# Fitting a nanobody to urease subunit gamma

A protein surface that mixes nonpolar and charged groups poses a double problem: a binder must cover the former without leaving the latter stripped of water and unpaired. This site on urease subunit gamma presented such a mixture, spread over several helices and an adjoining loop. Every structure and binding verdict here came from prediction, not measurement.

Target sequence: MELNPTEKDKLLIFTAGLVAERRKARGLKLNYPEAVAFISAALLEGARDGMTVSELMHFGTTLLKREDVMDGVPEMIAEVQVEATFPDGSKLVTVHQPIV

Starting nanobody: QVQLVETGGGLVQPGGSLRLSCTASGFTFKRYAMNWVRQAPGKGLEWLSGIGALFGTTSYADSVKGRFTISRDNAKNTLYLQMNSLQPDDTAVYFCARAEGYSGIGNLSDMDYWGQGTQVTVSS

Numbering ran sequentially along each chain, with no antibody scheme. Each step modified the best design so far, called the working design, and was compared with it.

## CDR2 and the helical face

Step 1 made Arg31→Gln + Thr57→Met in the binder. Arg31 had rested on target Met51, while Thr57 had hydrogen-bonded to target Glu21 and touched Arg22. Computed binding went down, and the pair was discarded. The variant could not be placed reliably, so the loss of threonine's hydroxyl was only a possible cause.

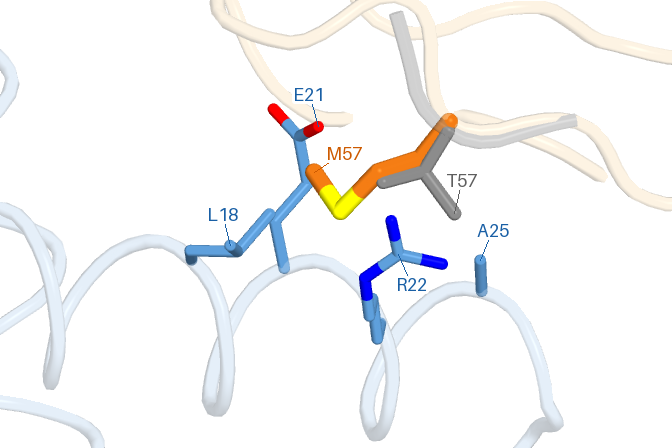
Thr57→Met, superimposed on the earlier pose, with the old side chain in gray, the new in orange, and target Leu18, Glu21, Arg22 and Ala25 in blue. Only one of the repeated predictions is pictured each time, with dashes for its possible hydrogen bonds; a bond that most other predictions lack is treated as absent in the text.

Step 2, Gly52→Met, changed a residue that had only grazed target Glu21. The predicted gain was large, and the variant became the working design. Methionine lay against target Glu21, Lys24, Ala25 and Phe38, suggesting that its flexible, nonpolar chain filled space that glycine had left empty.

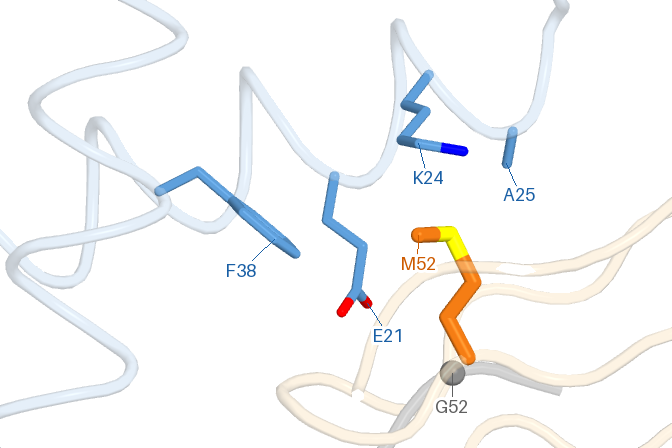
Gly52→Met beside target Glu21, Lys24, Ala25 and Phe38.

## CDR3 and the target loop

Step 3 tried Ser103→Gly, where serine had touched target Lys24 and Phe38 and made a backbone hydrogen bond to the lysine. Computed binding was essentially unchanged, and serine stayed. Glycine gave up the packing but kept the bond, so the side chain apparently contributed little in this design.

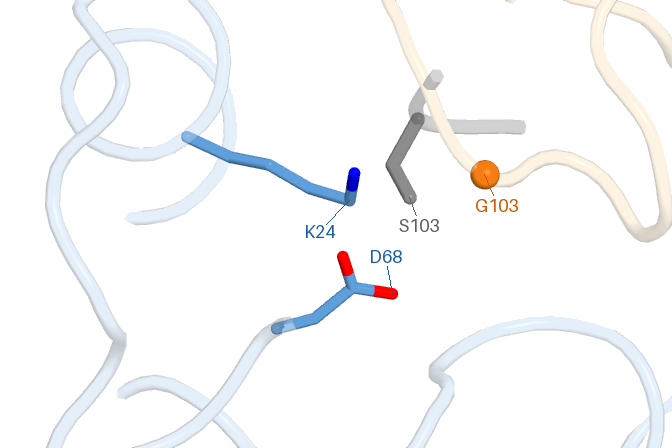
Ser103→Gly near target Lys24 and Asp68, with the old binder superimposed on the new pose.

Step 4 combined Ala53→Ser + Gly101→Tyr, at positions that had just brushed target Glu21 and Thr62, respectively. The variant was a better predicted binder, and both substitutions were carried forward. Ser53 made no lasting contact, whereas Tyr101 spread over target Leu63, Leu64, Lys65 and Asp68 and hydrogen-bonded to the aspartate. A ring tipped with a hydroxyl plausibly suited this mixed patch, although its effect was not isolated.

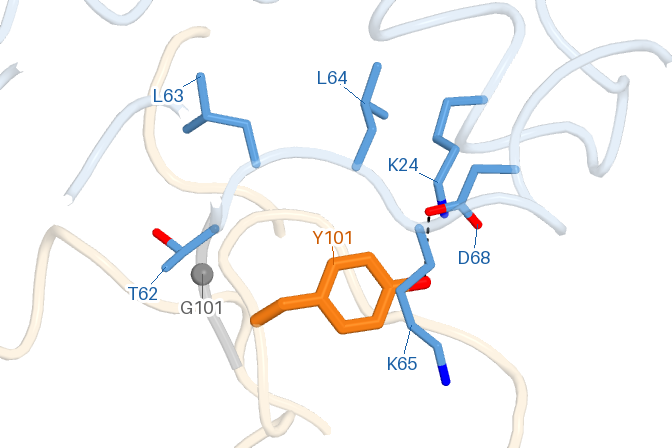
Gly101→Tyr beside target Leu63, Leu64, Lys65 and Asp68.

Step 5, Lys30→Arg + Tyr101→Ala, replaced that tyrosine and a lysine salt-bridged to target Asp49. Computed binding fell steeply. Arginine preserved the bridge, but alanine scarcely reached target Thr62, making the missing ring the likelier cause.

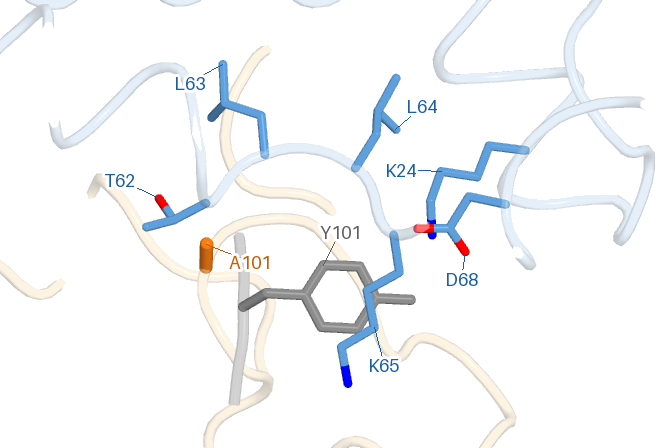
Tyr101→Ala beside target Thr62, Leu63, Lys65 and Asp68.

Step 6 repeated Ser103→Gly, but by now the serine also hydrogen-bonded to the backbone of target Leu63. The result was a large predicted loss. Glycine bonded to target Lys24 and Leu63 through its own backbone and lost contact with Phe38. These contacts did not readily explain the contrast with step 3; perhaps the loop carrying Tyr101 tolerated extra flexibility less well.

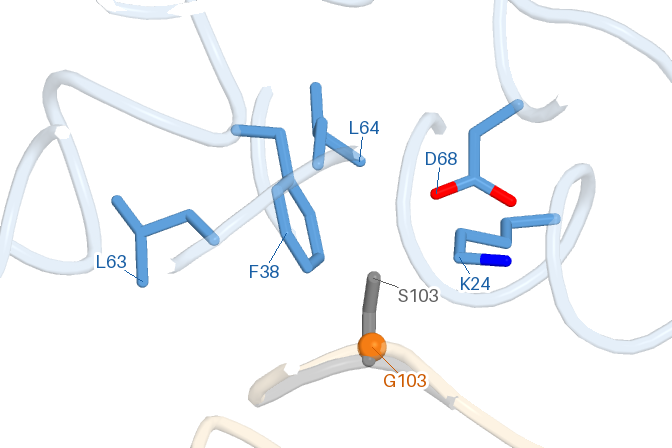
Ser103→Gly among target Lys24, Phe38 and Leu63.

Step 7 made Phe55→Gln + Ser103→Ile, altering the same serine and a ring that had covered target Phe14, Gly17, Leu18 and Glu21. The variant underperformed badly in silico. No dependable pose emerged, and either a polar amide on a largely nonpolar patch or crowding by isoleucine could have been responsible.

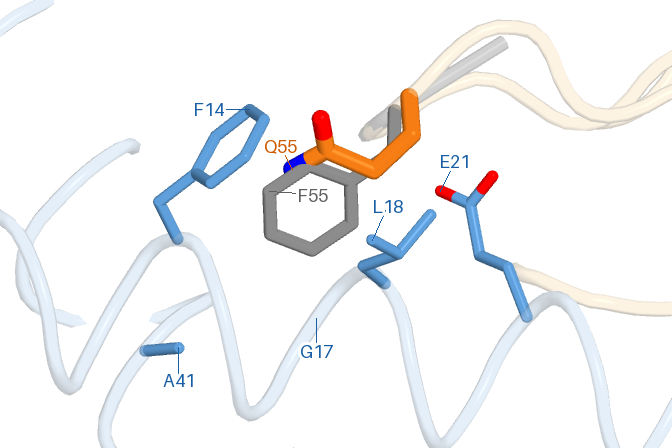
Phe55→Gln near target Phe14, Gly17, Leu18 and Glu21.

Step 8, Lys30→Arg + Tyr101→Gly + Ser103→Val, changed the partner of target Asp49 and two residues touching the target loop. It was predicted to weaken binding greatly. The salt bridge survived and valine met target Phe38 and Leu64, but this probably could not repay the loss of tyrosine's packing and of hydrogen bonds from binder positions 101 to 103.

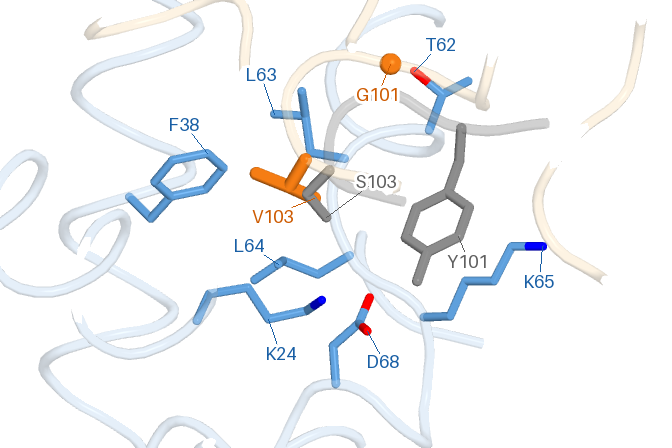
Tyr101→Gly + Ser103→Val near target Phe38, Leu63, Leu64 and Asp68.

## The acidic edge and the flanks of CDR3

Step 9 introduced Lys30→Arg + Arg31→Lys + Leu54→Phe. On the target, the first position had paired with Asp49, the second had touched Met51 and Phe59, and the third had lain on Ala41, Ala42 and Glu45. Computed binding went up, and all three entered the working design. The basic residues kept their partners, while Phe54 covered target Glu45, Gly46, Asp49 and Phe59, and binder Tyr102 gained a hydrogen bond to target Glu21. A flat ring may have fitted well over the glycine and beside another aromatic, though the credit could not be divided.

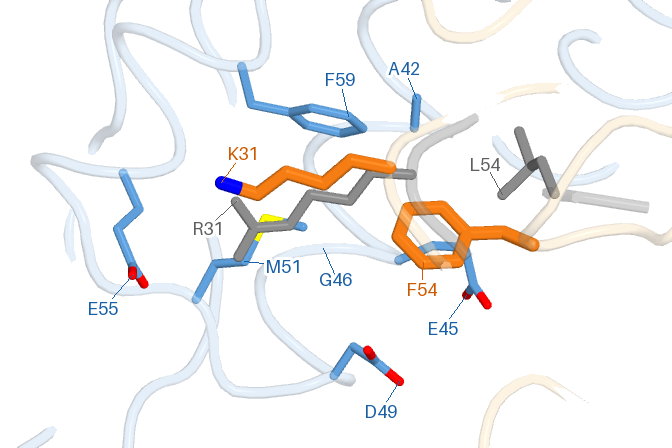
Arg31→Lys + Leu54→Phe beside target Glu45, Gly46, Asp49, Met51 and Phe59.

Step 10, Gly104→Asp, altered a residue with no stable target contact. A large predicted loss followed. Aspartate formed a salt bridge with target Lys65, but binder Glu100 stopped packing against that lysine. With binder Glu100 and Asp110 already nearby, another acid may have crowded like charges, or the loop may have needed glycine's backbone freedom.

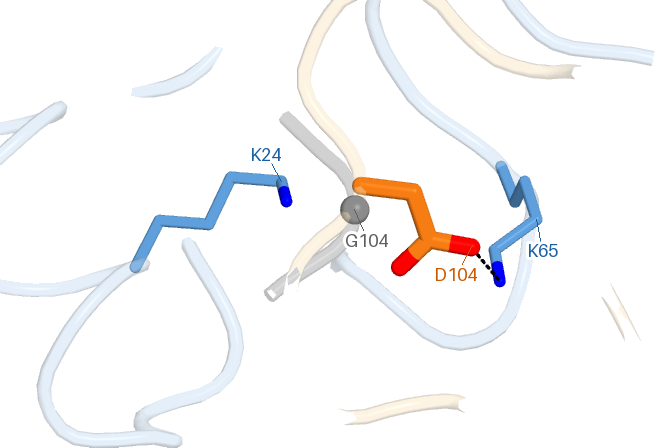
Gly104→Asp near target Lys24 and Lys65.

Step 11 applied Ile105→Val to a side chain resting on target Ala25. The variant was a poorer predicted binder. Valine only skimmed target Lys24 and Ala25, suggesting that isoleucine's extra carbon supplied useful reach.

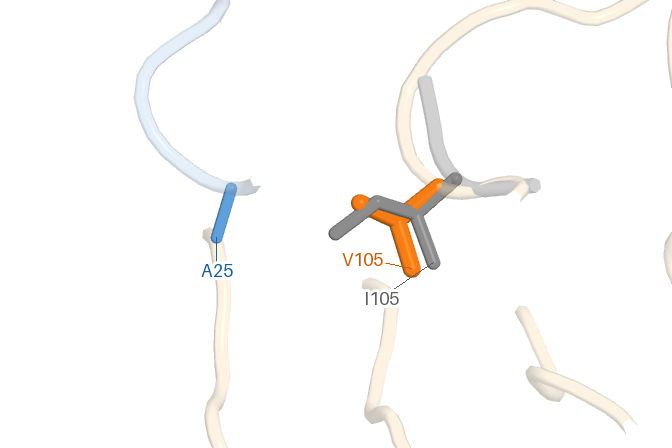
Ile105→Val beside target Ala25.

Step 12 made Tyr101→Arg + Asn107→Asp; the tyrosine had covered the target loop, and the asparagine had lacked a steady partner. Computed binding dropped sharply. Arginine touched target Thr62 and Lys65 but neither the leucines nor Asp68, and the new aspartate hardly reached Lys65. A positive charge seemed a poor replacement for the ring, even near an acid.

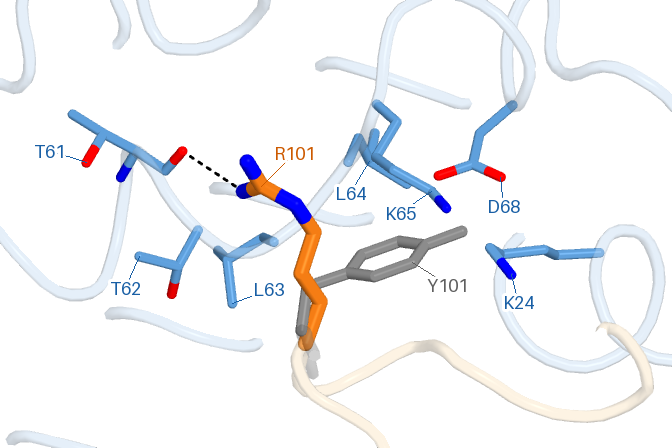
Tyr101→Arg near target Thr62, Leu63, Lys65 and Asp68.

## Across the helices and the loop

In step 13, Phe54→Ile + Ser59→Arg replaced the ring over target Gly46 and a serine bonded to the backbone of target Ala25. This gave a much poorer predicted binder. Isoleucine retained only target Glu45, Arg59 made no equivalent hydrogen bond, and binder Arg30 lost its salt bridge. Each loss may have contributed.

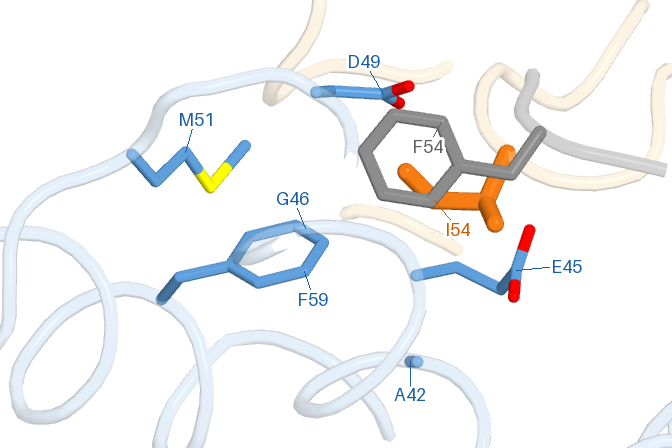
Phe54→Ile beside target Glu45, Gly46, Asp49 and Phe59.

Step 14, Arg30→Val + Met52→Arg + Ser103→Tyr, changed the partner of target Asp49 and two residues lying against target Lys24 and Phe38. The predicted loss was severe. With no trustworthy pose, a removed salt bridge, a buried charge and excess bulk all remained conjectures.

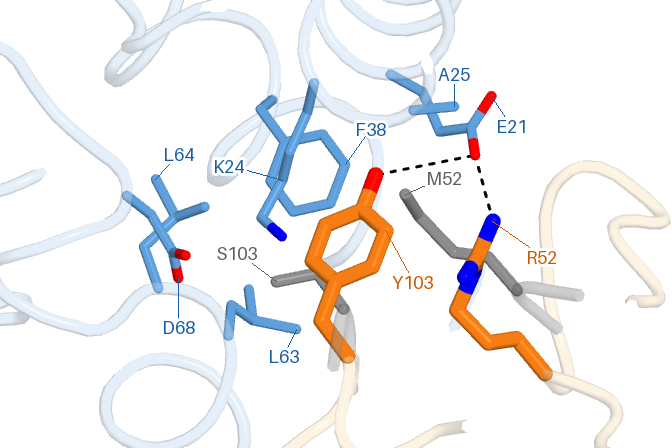
Met52→Arg + Ser103→Tyr near target Glu21, Lys24, Phe38 and Leu63.

Step 15 tested Tyr101→Arg + Ser103→Asp, at positions that had hydrogen-bonded to target Asp68 and Leu63, respectively. It too underperformed by a wide margin in silico. Its placement was uncertain, but charged groups may have been costly beside the target's leucines and Phe38.

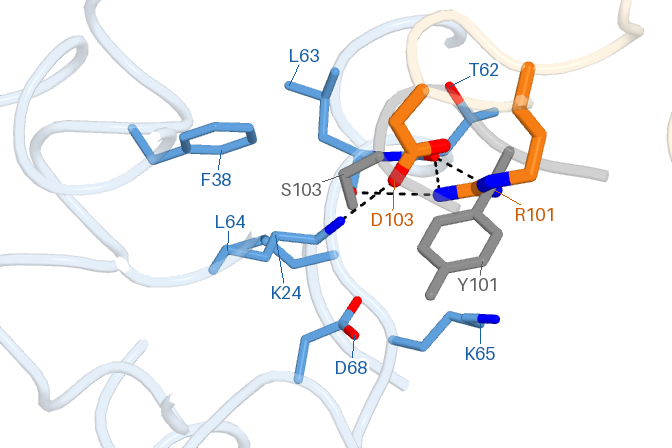
Tyr101→Arg + Ser103→Asp near target Phe38, Leu63, Leu64 and Asp68.

Step 16, Phe54→Leu + Asp110→Gln, replaced the ring touching target Phe59 and an acid paired with target Lys65. It was predicted to weaken binding substantially. Leucine returned to target Ala41, Ala42 and Glu45, and glutamine exchanged the salt bridge for a hydrogen bond to target Glu67. Shorter reach and the lost charge pair were both plausible causes.

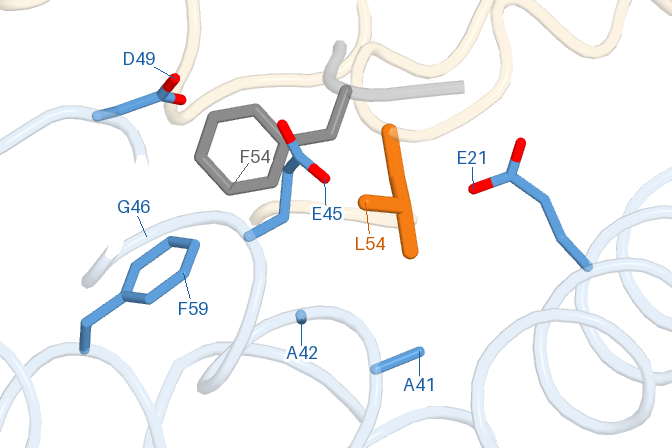
Phe54→Leu near target Ala41, Ala42, Glu45 and Phe59.

## The whole interface

The best design overall came from step 9 and carried Lys30→Arg + Arg31→Lys + Gly52→Met + Ala53→Ser + Leu54→Phe + Gly101→Tyr. It far outperformed the starting nanobody in silico, with a confidently modelled interface.

Final sequence: QVQLVETGGGLVQPGGSLRLSCTASGFTFRKYAMNWVRQAPGKGLEWLSGIMSFFGTTSYADSVKGRFTISRDNAKNTLYLQMNSLQPDDTAVYFCARAEYYSGIGNLSDMDYWGQGTQVTVSS

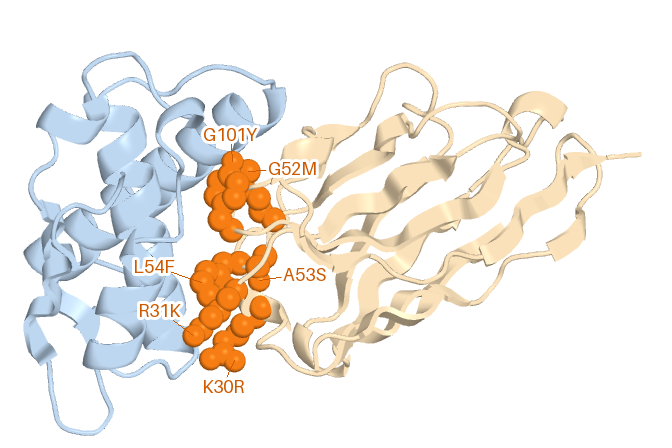
The final complex, with the target in pale blue, the binder in pale orange and side chains that differ from the start as orange spheres.

The predictions favored large, uncharged side chains at three binder positions: methionine at 52 against target Phe38, phenylalanine at 54 over target Gly46, and tyrosine at 101 along the target loop. Only the methionine's benefit was shown in isolation. Around these, the favored binder kept nonpolar Phe55 and Ile105, hydrogen bonds from Thr57, Ser59, Tyr102 and Ser103, a basic residue at 30 for target Asp49, and acids at 100 and 110 for target Lys65.

They disfavored shortening binder Ile105, putting an acid in place of Gly104, and replacing Ser103 once Tyr101 was present. Combinations that removed the rings at 54, 55 or 101, or placed a charge at 52, also fared poorly. Overall, the modelled site rewarded filling space while preserving existing polar pairs, and an extra salt bridge alone was no assurance of a predicted gain.